# Fitting a nanobody to a bacterial transcriptional regulator

The target was a bacterial transcriptional regulator, and the chain used here may be a single domain of it.

Target sequence: MDSQEFKRLRKKLGKNQRQMAELLAVSLKAIHSYEQGWRTVPPAVARQVYFLTSRLGAGDHRPCWDVTGCPEERKVNCPAWEFRSGEICWFVNGTLCDGTARKSWDDKMLVCRNCKMFANRVAD

The binder was a nanobody, numbered sequentially along its chain rather than by an antibody scheme.

Starting sequence: QVKLQESGGGLVQPGESLTLSCAVSVRTFDDYIMGWYRQAPGKQREMVASIFSDGDADYLDSVKGRFTVSRDNTKNTVKLQMNSLKPEDTAIYYCNALDLTYSGDYDYWGQGTQVTVSS

Backbone model:
Amino acid sequence: MDSQEFKRLRKKLGKNQRQMAELLAVSLKAIHSYEQGWRTVPPAVARQVYFLTSRLGAGDHRPCWDVTGCPEERKVNCPAWEFRSGEICWFVNGTLCDGTARKSWDDKMLVCRNCKMFANRVAD
Amino acid sequence: QVKLQESGGGLVQPGESLTLSCAVSVRTFDDYIMGWYRQAPGKQREMVASIFSDGDADYLDSVKGRFTVSRDNTKNTVKLQMNSLKPEDTAIYYCNALDLTYSGDYDYWGQGTQVTVSS
Repeated sequence: MDSQEFKRLRKKLGKNQRQMAELLAVSLKAIHSYEQGWRTVPPAVARQVYFLTSRLGAGDHRPCWDVTGCPEERKVNCPAWEFRSGEICWFVNGTLCDGTARKSWDDKMLVCRNCKMFANRVAD
Repeated sequence: QVKLQESGGGLVQPGESLTLSCAVSVRTFDDYIMGWYRQAPGKQREMVASIFSDGDADYLDSVKGRFTVSRDNTKNTVKLQMNSLKPEDTAIYYCNALDLTYSGDYDYWGQGTQVTVSS
């Protein structure tokens, strides 16, 4: 998540920087630094922003394994299944999209940004 | 309406000092993050310093130790003390107020004051 995306999503959430700091439980200085590009948005903060953004609308409630047609063996061994997180699978690292888990959440997001589960629920 | 007026710009020699001042016409000054930005010819505007209502401040790396931002919440003023000025500091300097009372993005800008450091 870059500074422009963070600012856009803050505006989409209808929050000023002070309200955003309270909502994400970070300092006002941190929020300001993210939006100026002086500090990188941490993955933990980015996940919270994406989660809250995904909850703004009436949302599609179908889990990722129904949307993507995930094979049964992959599904039952995936953290998204184990933790009942199929609606927000981008939040959970270690998911088995394309058969293997990515080493980091940033690498996972390279895949998720082009997935219907993220694009239709978060990016809008 | 928020009005910002910068003053204190001018022409100086390298190594000299300037103090910029910004008068801010607002009812509740504590609701604003105050900032100084600069824009050199042909470059994008960049943040130089910011200062929060509690007096905490942040600086662009290239000005750390040379520039000091301060605010007077009783006079609604912001100052930028610029020491050890270099030719690279030549720019129009803008005062900025980020409004923390609105949901969304409300910035207010002054007209700018020219700082020129001769070579």

The site was mostly helical and rich in positive charge. On the target, Lys7, Arg10 and Lys11 formed a basic patch, followed by a loop from Gly14 to Asn16, then Gln17 and Arg18. Leu28, Lys29, His32, Gln36 and Trp38 made up the other main surface.

Every structure and outcome here is a model prediction, so experiments could tell a different story. Each candidate was compared with the parent sequence, meaning the best design up to that point.

## The His32 surface and the Gly14 loop

S50F, in the binder's CDR2, scored level with the parent sequence. Ser50 had only grazed the target's His32, whereas phenylalanine packed against Lys29, His32 and Trp38, and the backbone of binder Ala57 gained a hydrogen bond to Lys29. However, CDR1 lost its hydrogen bond and salt bridge to the target's Arg18, along with its packing on Leu28. The gains and losses may have cancelled, and Ser50 stayed.

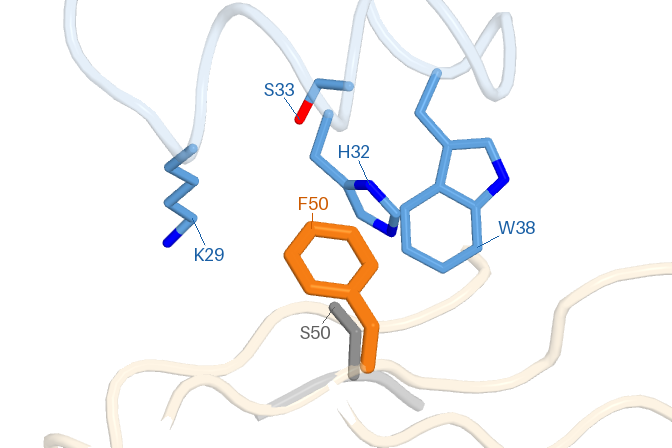
S50F beside target Lys29, His32 and Trp38, with the old side chain in gray, the new one in orange and target residues in blue. Each close-up shows one of several predicted models, with close polar atoms joined by dashes; the text counts only contacts that most of the models share.

S103T, in CDR3, also left predicted binding about unchanged. Threonine rested on the target's Gly14 and Lys15 just as serine had, so its extra methyl group found no new partner. Binder Asp105 also came close to the like-charged target Glu35. The mutation was not kept.

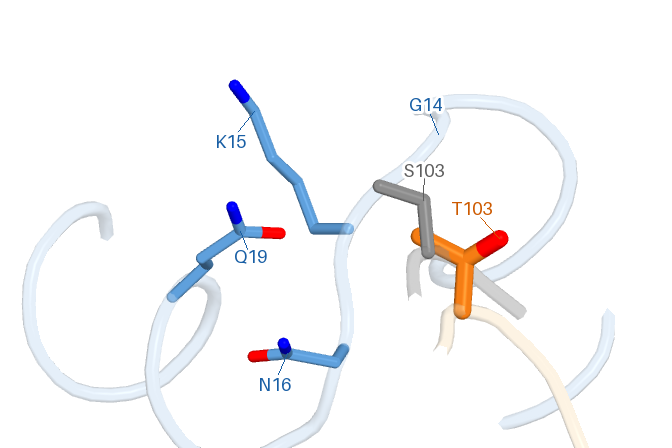
S103T beside target Gly14, Lys15 and Asn16.

## Around Leu28 and Gln17

F52Y was predicted to weaken binding. Phe52, in the binder's CDR2, had packed against the target's Leu28, Lys29 and His32. Tyrosine adds only a hydroxyl, yet the model could no longer place the binder reliably. A polar tip may be unwelcome against this largely nonpolar patch.

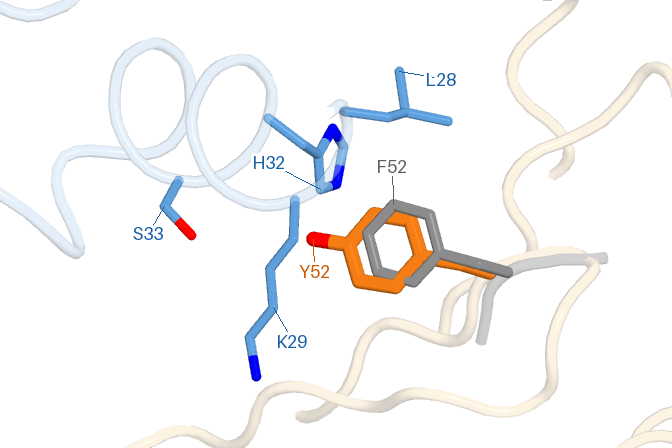
F52Y with target Leu28, Lys29 and His32.

F52I likewise scored below the parent sequence, and its binding geometry was uncertain. Isoleucine is hydrophobic, but shorter than phenylalanine and branched near the backbone. Spanning the target's Leu28, Lys29 and His32 probably called for a flat ring as well as a greasy side chain. Phe52 remained.

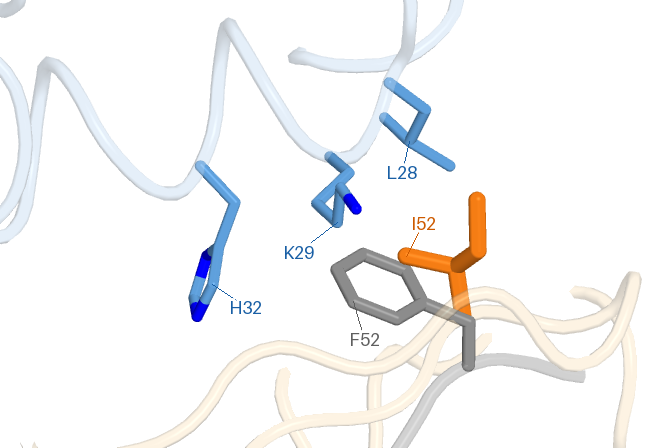
F52I with target Leu28, Lys29 and His32.

With L98Y, in CDR3, predicted binding hardly moved. Leucine had packed on the target's Gln17. Tyrosine kept that contact, reached His32 and hydrogen-bonded to Arg10 and Gln17. Elsewhere, binder Ser50 gained packing on Trp38, while Ile33, Met47 and Asp58 lost theirs on the target's Leu28, Gln36 and Trp38, respectively. Those losses may have offset the richer local contacts, and Leu98 stayed.

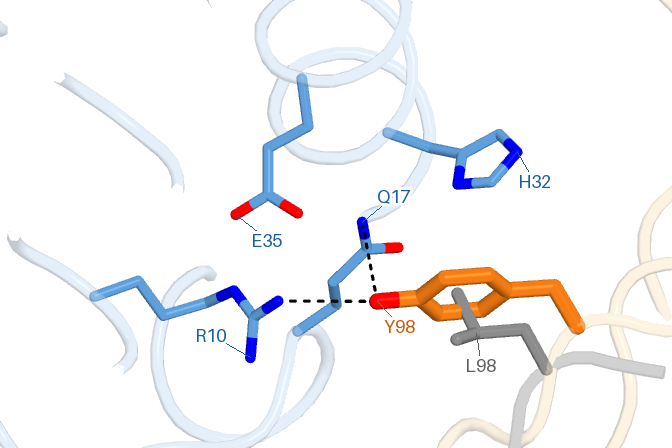
L98Y among target Arg10, Gln17 and His32.

The pair I33S/S103E scored below the parent sequence. Ile33, in the binder's CDR1, had lain against the target's Leu28 and His32, and Ser103 against Gly14 and Lys15. No dependable model of the new complex emerged. Shrinking a hydrophobic contact or adding a charge beside the loop could each have been responsible, and both mutations were dropped.

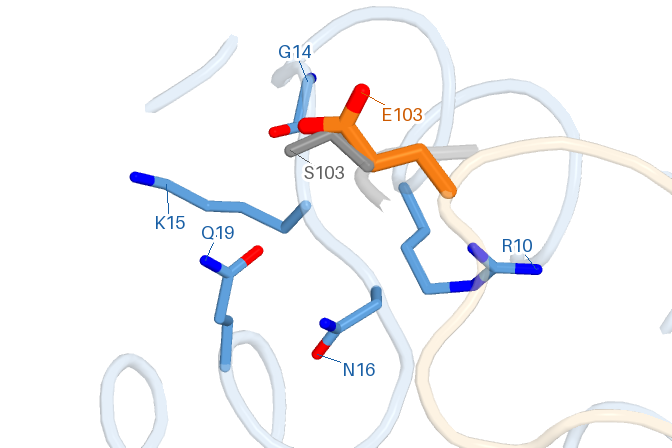
S103E near target Gly14, Lys15 and Asn16.

I33L on its own was predicted to weaken binding too, leaving the binder's placement in doubt. Leucine has the same size as isoleucine but branches one carbon farther out. The packing against the target's Leu28 and His32 may therefore have depended on shape. Ile33 was retained.

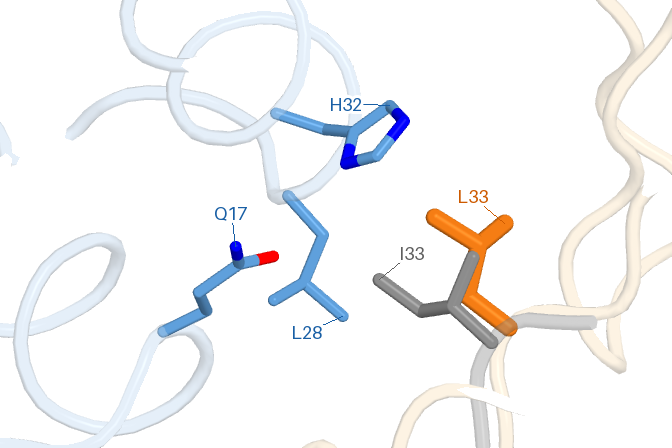
I33L with target Gln17, Leu28 and His32.

## CDR2, from Trp38 to Leu28

Y59L scored above the parent sequence. Both the old tyrosine and the new leucine only brushed the target's Trp38, so the contacts did not explain the gain. An indirect effect on how CDR2 sat is possible. This candidate became the parent sequence.

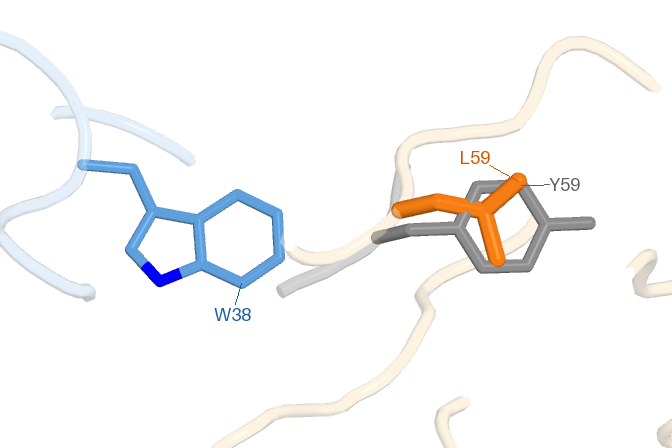
Y59L near target Trp38.

F52Q was predicted to weaken binding sharply. It replaced the ring lying on the target's Leu28, Lys29 and His32 with a flexible, polar amide, and the model found no trustworthy arrangement. Together with the tyrosine and isoleucine results, this suggested a need for a side chain that is both aromatic and nonpolar. Phe52 stayed.

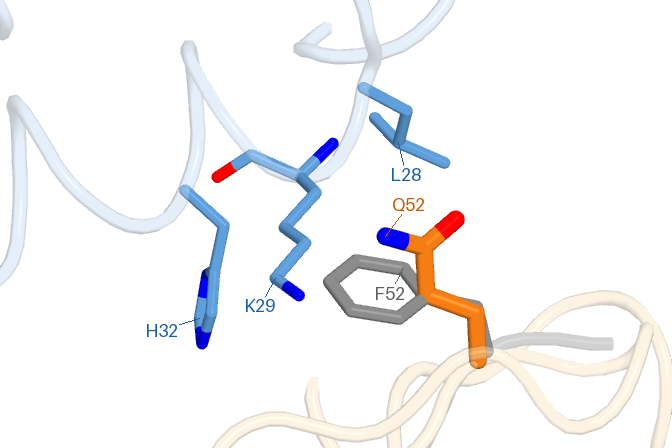
F52Q with target Leu28, Lys29 and His32.

S50T scored below the parent sequence and was discarded. Threonine, like serine, made only glancing contact with the target's His32, which offered no explanation. Simple crowding seemed unlikely, since the much larger phenylalanine had been tolerated here in the starting design.

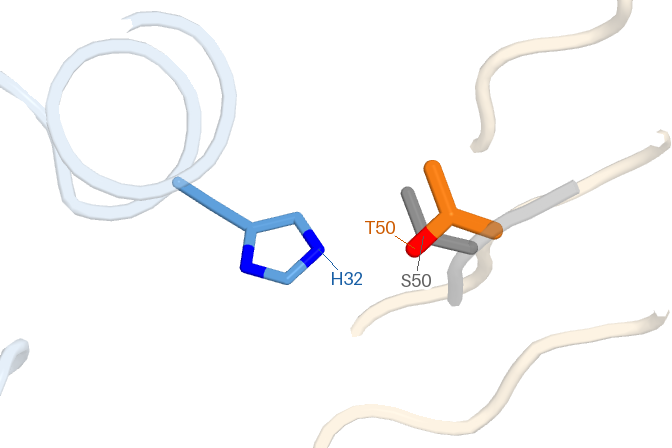
S50T near target His32.

## CDR3 along Asn16 and Arg18

L100H/G104W fell far below the parent sequence. Binder Leu100 had packed on the target's Gln17, Arg18 and Leu28 while its backbone hydrogen-bonded to Asn16, and Gly104 had skimmed Arg10 and Lys15. The mutant could not be positioned with confidence. Histidine may have spoiled the hydrophobic packing, or tryptophan may have overfilled the space at 104. Neither was carried forward.

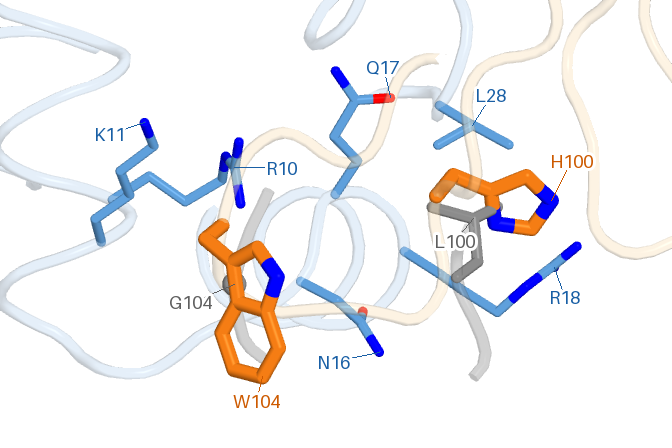
L100H/G104W among target Arg10, Asn16, Gln17, Arg18 and Leu28.

## The Lys29, Trp38 and His32 face

D58L, in CDR2, was predicted to strengthen binding. Asp58 had formed a salt bridge with the target's Lys29 in the starting design, but in the current parent sequence it merely packed on Lys29 and Trp38. Leucine kept that packing, and probably suited the lysine's hydrocarbon stem and the tryptophan ring better than an unpaired charge did. Binder Ser50 also gained a hydrogen bond to His32, and Ser103 one to the Gly14 backbone. D58L joined Y59L in the parent sequence.

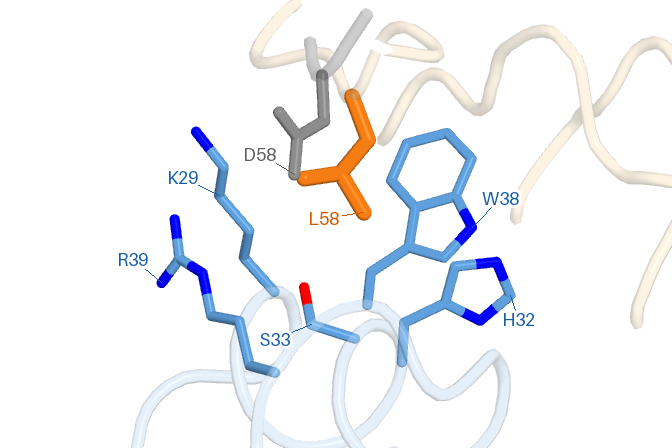
D58L beside target Lys29 and Trp38.

L98F made no real difference to predicted binding. The ring extended leucine's contact with the target's Gln17 to include His32, but binder Met47 and Ser50 lost their own contacts with that histidine. Binder Leu100 traded Gln17 for Leu28, and Ser103 picked up Arg10 and Lys15. As with tyrosine, contacts seemed to be redistributed without a net gain, so the parent sequence stood.

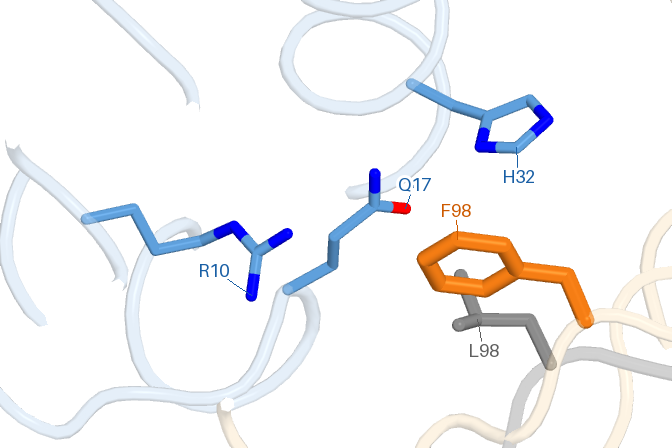
L98F with target Arg10, Gln17 and His32.

## The Leu28 patch and the Arg10 side

F52Y/G104A scored far below the parent sequence and gave no reliable complex. It again put a hydroxyl on the ring facing the target's Leu28, Lys29 and His32. It also added a methyl where binder Gly104 had passed lightly over Arg10 and the Gly14 to Asn16 loop. F52Y had already scored poorly alone, so alanine's share was unclear.

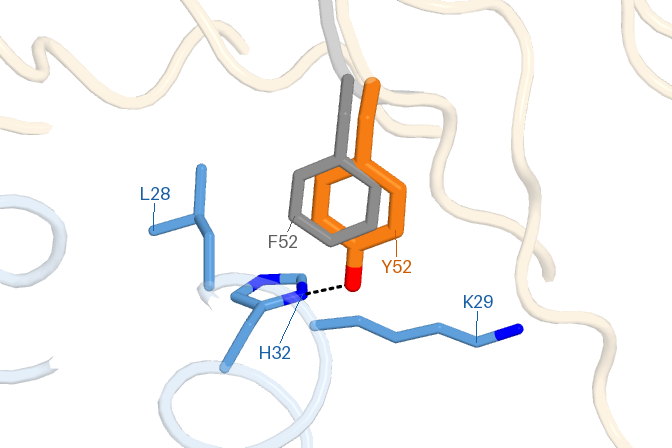
F52Y with target Leu28, Lys29 and His32.

For F52Y/G104R, the prediction was again much weaker binding, with the geometry unresolved. Arginine at 104 would bring bulk and positive charge close to the target's Arg10 and Lys15, plausibly a poor match, but its effect could not be separated from the tyrosine's. Both pairs were set aside.

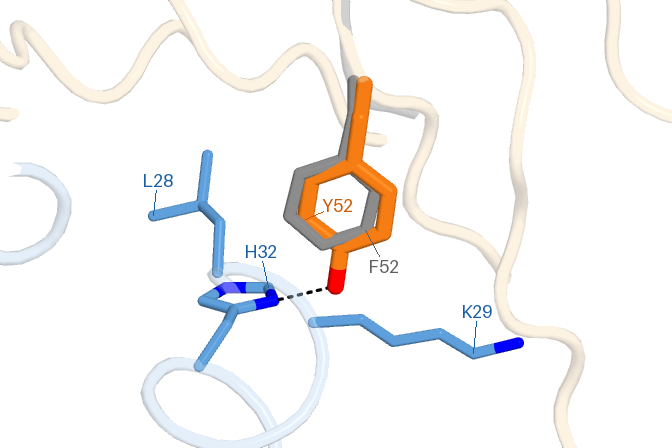
F52Y beside target Leu28, Lys29 and His32.

I33L, now made in the parent sequence carrying Leu58 and Leu59, scored far below it. Isoleucine had still been packing on the target's Leu28 and His32, and with leucine the binder again lacked a convincing placement. Seeing this in two backgrounds supported the idea that branching mattered here, and Ile33 stayed.

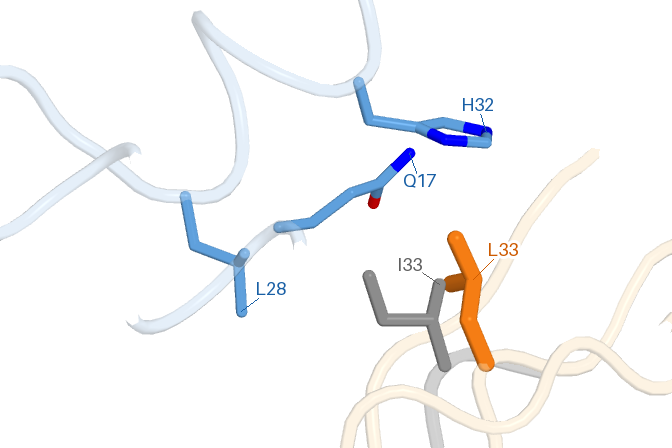
I33L beside target Gln17, Leu28 and His32.

## CDR3, from Gln17 to the basic patch

L98A/G104D was predicted to weaken binding and was not kept. Alanine gave up leucine's packing on the target's Gln17, and aspartate found no lasting partner despite the basic residues nearby. Binder Tyr102 lost a backbone hydrogen bond to Asn16, and Met47 lost its packing on His32. Binder Leu100 and Ser103 shifted as they had with L98F. Either mutation could have caused the decline.

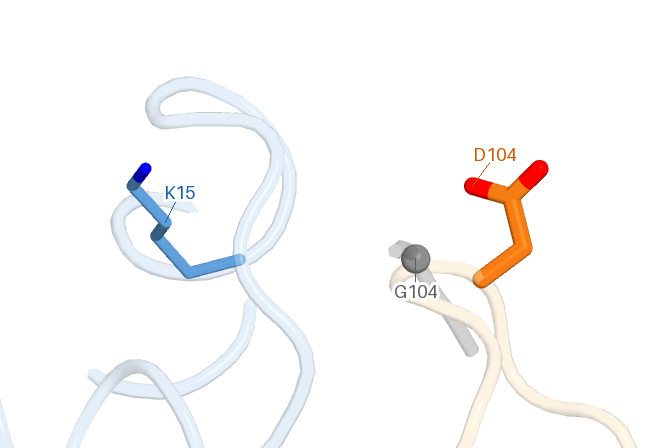
G104D near target Lys15.

L98F/Y106E scored above the parent sequence and replaced it. Phe98 again packed on the target's Gln17 and His32. Binder Tyr106 had made no stable contact, whereas glutamate formed salt bridges with Arg10 and Lys11, and the Gly104 backbone gained a hydrogen bond to Lys11. Among the losses were binder Ile33's packing on Leu28 and the Met47 and Ser50 contacts with His32. Because L98F alone had been neutral in the same background, the gain probably came from Glu106 matching the basic patch, though it was only tested alongside Phe98.

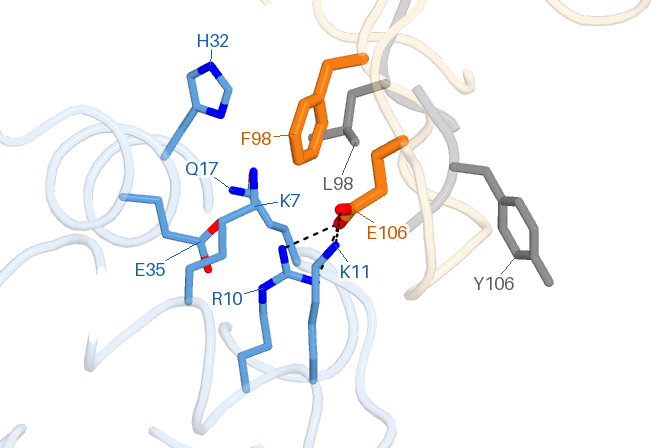
L98F/Y106E with target Arg10, Lys11, Gln17 and His32.

## The whole interface

That candidate was the best overall, carrying D58L/Y59L/L98F/Y106E. It scored far above the starting design, and its predicted interface was moderately confident.

Final sequence: QVKLQESGGGLVQPGESLTLSCAVSVRTFDDYIMGWYRQAPGKQREMVASIFSDGDALLLDSVKGRFTVSRDNTKNTVKLQMNSLKPEDTAIYYCNAFDLTYSGDEDYWGQGTQVTVSS

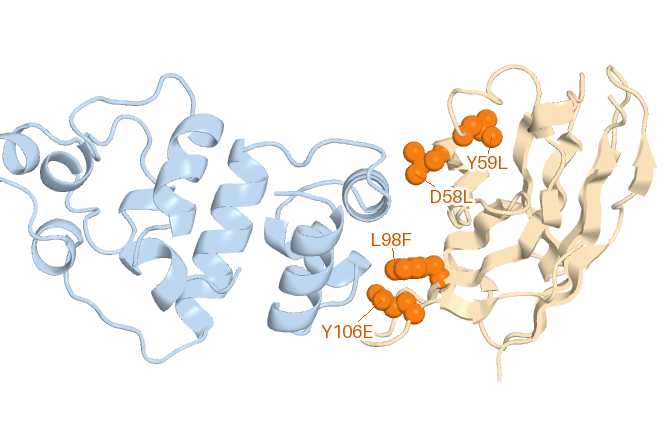
The final complex, with the target in pale blue, the binder in pale orange and side chains that differ from the start as orange spheres.

On the target's Leu28, Lys29, His32 and Trp38 face, the predictions favored closely fitted nonpolar side chains: phenylalanine at binder position 52, isoleucine at 33 and leucine at 58. Leucine was also preferred at 59, for reasons the contacts did not reveal. Binder Met47 and Leu60 added packing on Trp38, Tyr37 hydrogen-bonded to Gln36, and Leu100 lay against Arg18 and Leu28. Position 98, against Gln17, accepted leucine or an aromatic ring.

Around that packing, the predictions favored acidic residues that could actually reach a positive partner. In the final model, binder Glu106 paired with the target's Arg10 and Lys11, Asp107 with Lys7, Asp31 with Arg18 and Asp56 with Lys29. Where an acid only packed, as at 58, leucine did better.

The predictions argued against replacing Phe52 or Ile33, even with close relatives, and against threonine at 50. Gly104 also looked safest left alone, although its replacements were only ever tested alongside other mutations.